The surface this antibody Fv covered on cutA, a divalent-cation tolerance protein from Actinomycetes, was mostly helical, with a little loop at its edges. It was rich in lysine, arginine and glutamate, with a few nonpolar side chains among them. All the structures and binding effects I'll describe came from computation rather than measurement.

The target was: MDSDSIGDVIEVSTATGTEQEALELAKQAVKARLAAGAQISGPAKSVFWHLGEFGVGEEWRLVLRTHASRFEPLKAMLVERHPWKNPEVLALRVAAGSSEYLVWITSTVGGAAD

The starting antibody was: VH: EVQLVESGGGLVQPGGSLRLSCAASEFKVSDTNMSWVRQAPGKGLEWVSVILVGGETYYADSVKGRFTISRDNSKNTLYLQMNSLRAEDTGVYYCARDYGGQLDYWGQGTLVTVSS VL: DIQMTQSPSSLSASVGDRVTITCQASQDISDNLNWYQQKPGKAPKLLIFDADKLQTGVPSRFSASGSGTDFTFTISSLQPEDIATYYCHQDYTDIRTFGQGTRLEIK

Numbering runs sequentially along each chain, not by an antibody scheme. Antibody residues carry HC or LC, for heavy or light chain, and unlabelled residues are the target's. The baseline is the best design so far.

With HC G54A/Y99F and LC K53S in place, predicted binding was weaker than for the starting design. HC Phe99, in CDR-H3, kept the tyrosine's packing on Met77 and Arg81 and added Gln28. But LC Ser53 gave up Gln20 and Glu24, and HC Asn33 lost its hydrogen bond to the Ala32 backbone. Those losses may have outweighed the gain.

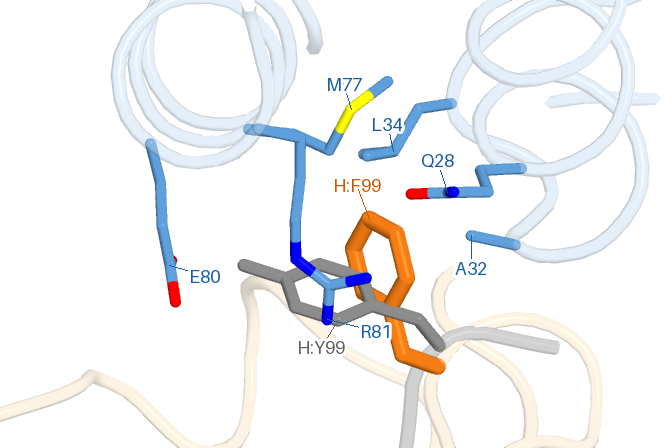
HC Y99F near Gln28, Met77 and Arg81, with the old side chain gray, the new one orange and the target blue. Dashes in these pictures mark polar contacts in a single prediction; a bond that most other predictions lack is treated as absent in the text.

Once LC Q55H was introduced, the modelled interaction persisted essentially unaltered. Neither side chain at this CDR-L2 position held a steady contact.

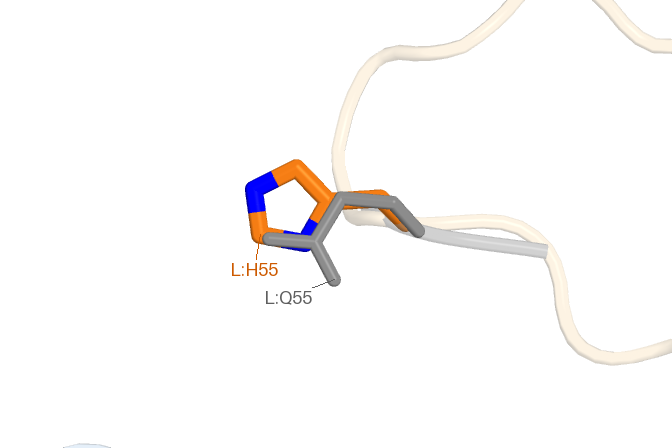
LC Q55H, with no target residue close enough to draw.

My read on the prediction for HC Q102L was probably no real difference. The CDR-H3 glutamine had grazed Gln28 and Arg81, and leucine settled against Gln28, apparently to little effect. The baseline stayed.

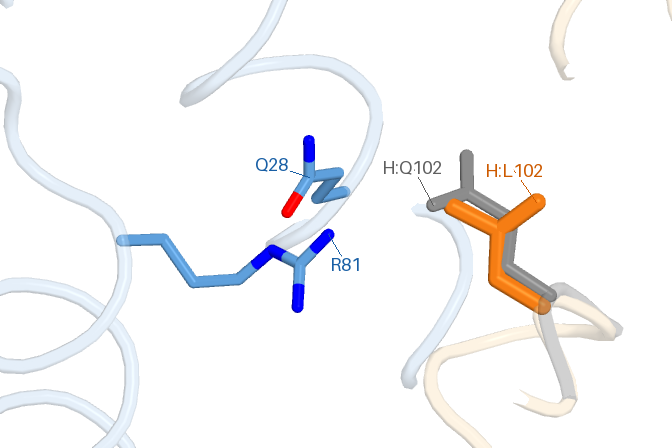
HC Q102L beside Gln28 and Arg81.

HC E56N with LC N32D/D94S seemed, in the model, highly unfavorable to binding. No reliable complex emerged. HC Glu56 and LC Asp94 had both formed salt bridges with Arg33, so neutralizing the pair was a plausible cause, though LC Asn32, hydrogen-bonded to Lys31, changed too.

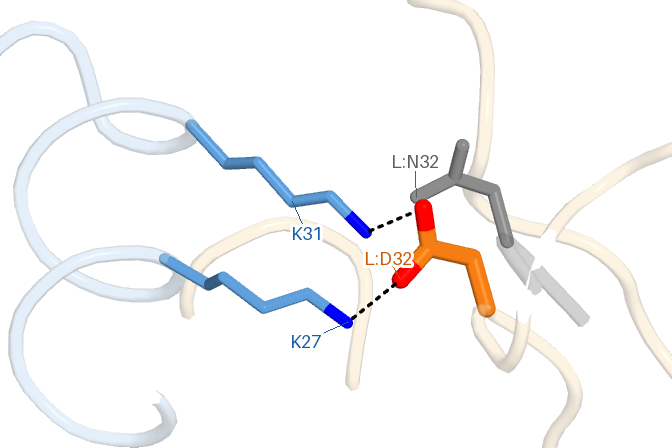
LC N32D near Lys27 and Lys31.

With HC Y99F/Q102L and LC Q55H in place, computed binding was weaker than for the baseline. The antibody shifted, and HC Phe99 reached Ala32 and Leu34. New contacts formed with Arg70 and Glu24, but HC Val53 left Leu34 and HC Asn33 lost its bond to Ala32, evidently a poor trade.

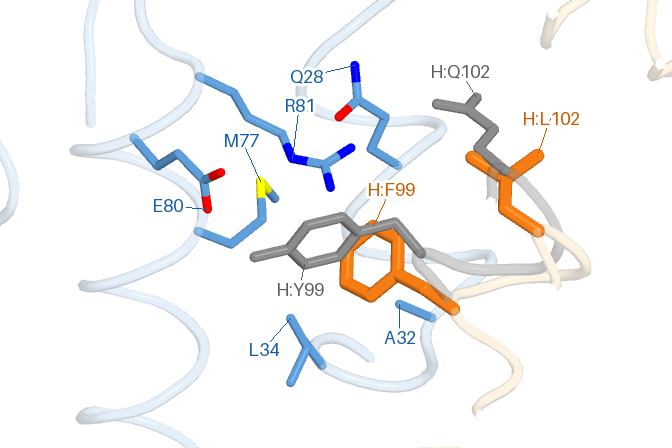
HC Y99F/Q102L with Gln28, Ala32, Leu34, Met77 and Arg81.

Once HC D31M/Y99F/Q102L was introduced, the predicted interaction strengthened, and this mutant became the baseline. In CDR-H1, HC Asp31 had rested on Pro73 and Ala76, whereas methionine lay against Glu72 and Pro73. HC Phe99 and HC Leu102 kept their predecessors' contacts. A flexible, nonpolar chain may suit that proline better than a carboxylate, although D31M was never tested alone.

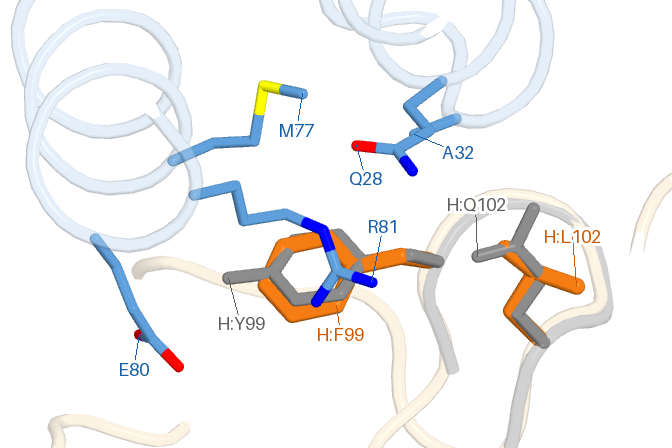
HC Y99F/Q102L among Gln28, Met77, Glu80 and Arg81.

I read the prediction for HC L102S with LC N32Y/F49T as a large loss in affinity. HC Ser102 made no steady contact, and the framework change at LC 49 removed packing on Glu24. LC Tyr32 traded a hydrogen bond to Lys31 for packing on Lys27 and Lys31. Meanwhile LC Asp50 lost its salt bridge to Lys27 and sat near Glu24, where repulsion probably added to the cost.

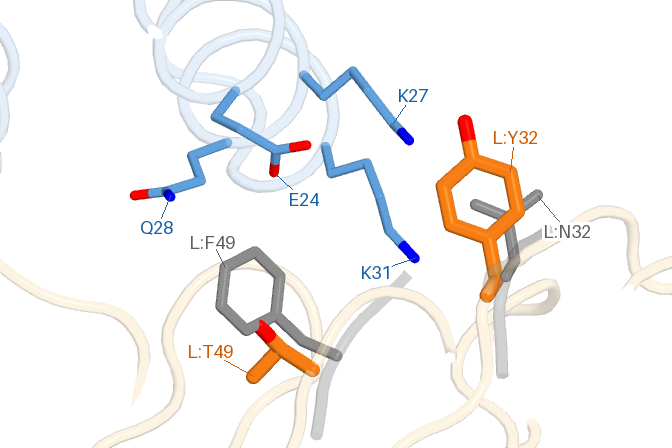
LC N32Y/F49T facing Glu24, Lys27 and Lys31.

LC N32L appeared inconsequential for predicted binding and was not kept. This CDR-L1 leucine leaned on Lys31 instead of hydrogen-bonding to it, suggesting that packing against the lysine could substitute for that bond.

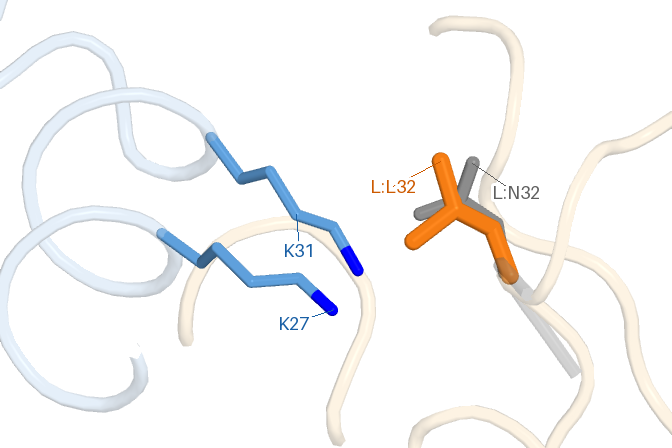
LC N32L next to Lys27 and Lys31.

With HC G54A/R97A and LC K53S in place, modelled binding was stronger, giving a new baseline. HC Ala54, in CDR-H2, packed on Gly110, which glycine had only brushed. LC Ser53 hydrogen-bonded to Glu24, where lysine had rested on Gln20. HC Arg97 had bridged to Glu80 but also sat near the like-charged Arg81. With alanine there, HC Phe99 and HC Tyr105 engaged Glu80, so removing the arginine may have eased repulsion and made room. G54A and K53S had also appeared in a weaker mutant, so context seemed to matter.

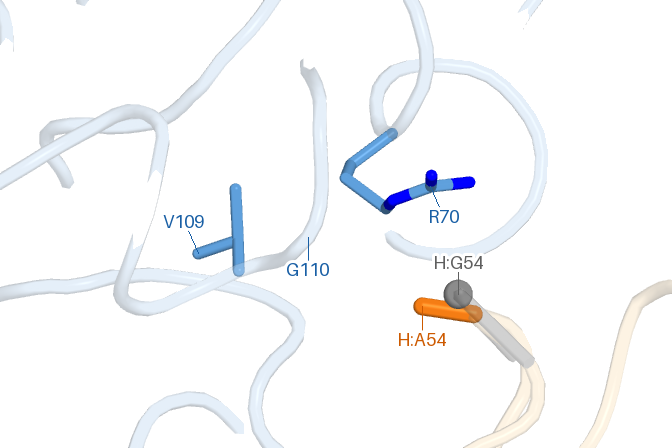
HC G54A near Arg70, Val109 and Gly110.

Once HC T32V was introduced, the computed interaction strengthened, and the baseline took it on. Neither residue at this CDR-H1 position steadily touched the target, so the contacts offered no explanation.

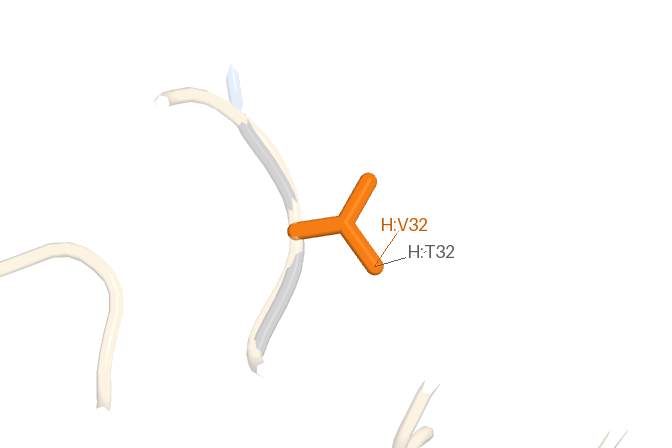
HC T32V, with no target residue near enough to show.

My read on the model of HC A54D with LC D52L/D91Y was probably a large loss in affinity. It yielded no trustworthy pose. LC Asp91, in CDR-L3, had held Lys31 by a salt bridge and a backbone hydrogen bond, and tyrosine could not supply the charge. Placing an aspartate by Gly110 may also have hurt, while LC Asp52 had only skimmed Gln20.

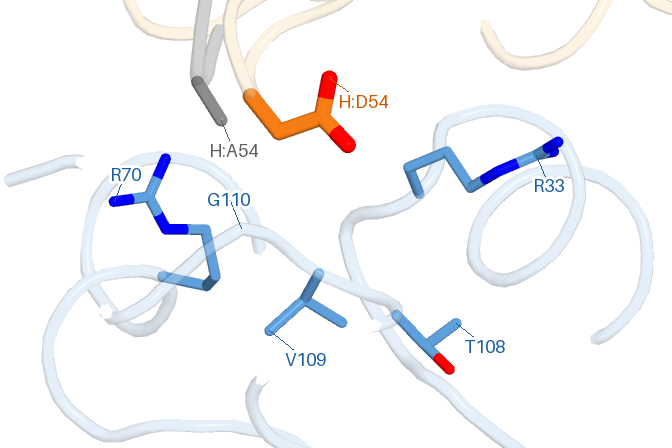
HC A54D laid onto the baseline pose, near Arg33, Arg70 and Gly110.

HC Y58R/F99L/G100T seemed strongly unfavorable to predicted binding. Its placement was uncertain. HC Phe99 had covered Met77, Glu80 and Arg81, while HC Gly100 lay close to Gln28, Lys31, Ala32 and Met77, perhaps leaving no room for threonine. HC Arg58 also risked repelling Arg33.

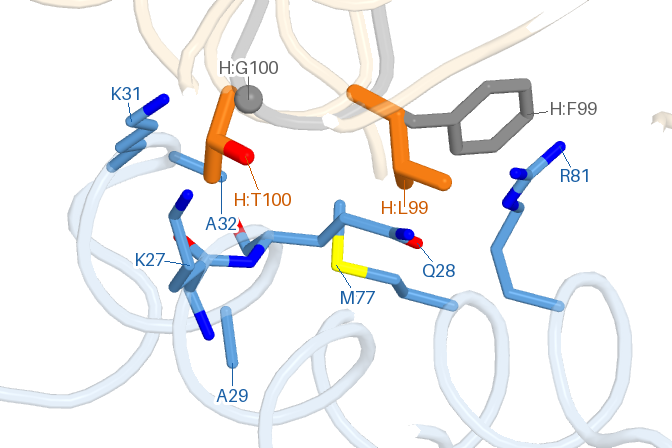
HC F99L/G100T laid onto the baseline pose, among Gln28, Ala32, Met77 and Arg81.

With HC G100L and LC D50R/S53A in place, binding was predicted to be far weaker. No dependable pose was found. Leucine could have crowded the glycine's niche, arginine reversed the charge facing Lys27, and alanine lacked the hydroxyl that had bonded to Glu24.

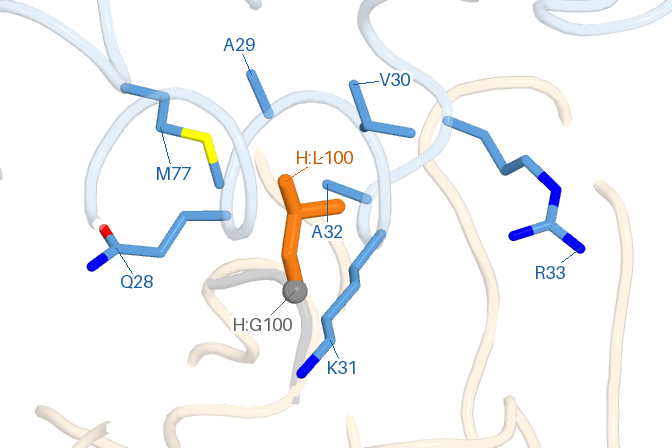
HC G100L laid onto the baseline pose, near Gln28, Lys31, Ala32 and Met77.

Once LC D31Q was introduced, the modelled interaction weakened sharply. The CDR-L1 aspartate had formed a salt bridge with Lys27, and glutamine held nothing steadily. The pose moved, and LC Asn32 and LC Asp50 let go of Lys27 too. I inferred that this one carboxylate anchored the whole cluster.

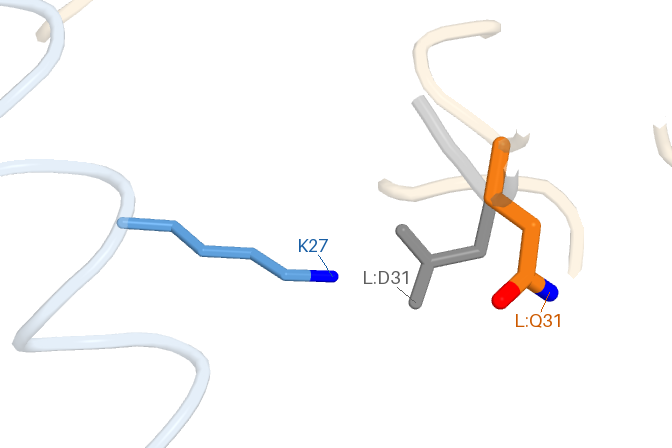
LC D31Q beside Lys27.

I took the prediction for HC M31L with LC D50R/S53H as a large drop in affinity. The complex could not be placed reliably. Packing on Pro73 and the hydrogen bond to Glu24 were both at stake, but my suspicion fell on the arginine, again facing Lys27 where a salt bridge had been.

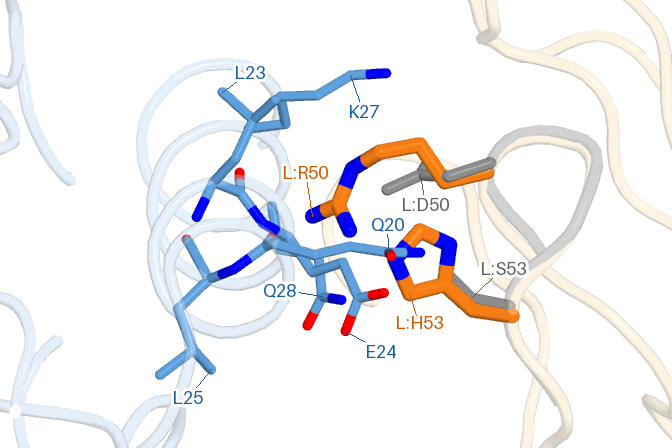
LC D50R/S53H laid onto the baseline pose, near Gln20, Glu24 and Lys27.

HC V53A/F99N/G100A appeared very unfavorable to computed binding. No convincing pose resulted. Shrinking HC Val53 and making HC Phe99 polar presumably stripped cover from Leu34, Pro73 and Met77, while alanine added bulk at the glycine.

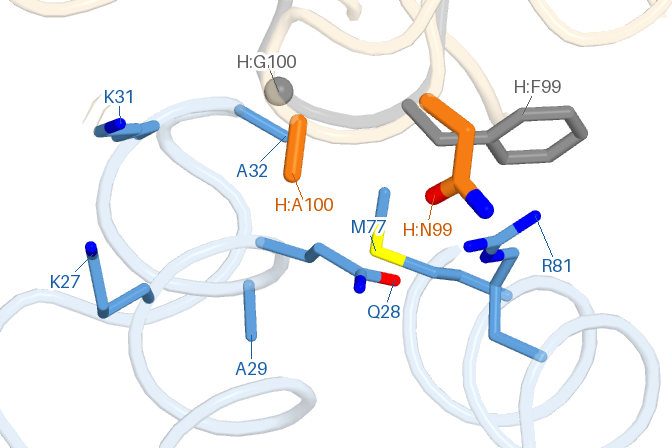
HC F99N/G100A laid onto the baseline pose, near Gln28, Ala32, Met77 and Arg81.

The best design overall carried HC D31M/T32V/G54A/R97A/Y99F/Q102L and LC K53S. It was predicted to bind far better than the start, with a confidently modelled interface.

Its sequence was: VH: EVQLVESGGGLVQPGGSLRLSCAASEFKVSMVNMSWVRQAPGKGLEWVSVILVAGETYYADSVKGRFTISRDNSKNTLYLQMNSLRAEDTGVYYCAADFGGLLDYWGQGTLVTVSS VL: DIQMTQSPSSLSASVGDRVTITCQASQDISDNLNWYQQKPGKAPKLLIFDADSLQTGVPSRFSASGSGTDFTFTISSLQPEDIATYYCHQDYTDIRTFGQGTRLEIK

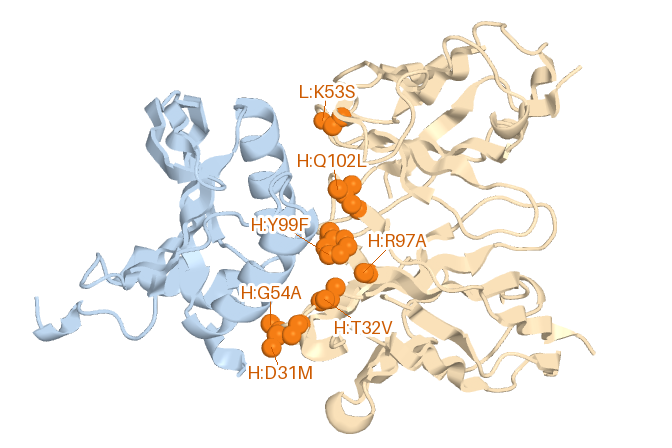
The final complex, with the target pale blue, the antibody pale orange and the mutated side chains as orange spheres.

So what did this target want? The predictions favored carboxylates facing its basic residues: LC Asp31 and LC Asp50 at Lys27, LC Asp91 at Lys31, and LC Asp94 at Arg33. They favored nonpolar cover from HC Met31 and HC Val53 over Pro73, and an aromatic HC 99 over Met77. Around these sat small residues at HC 54, HC 97 and LC 53, valine at HC 32, and hydrogen bonds from HC Asn33 to Ala32 and HC Tyr105 to Glu80.

They argued against neutralizing or reversing those carboxylates, thinning the nonpolar cover, or putting a side chain on HC Gly100. Among those warnings, only the one for LC Asp31 rested on a single mutation, and the others came from combinations.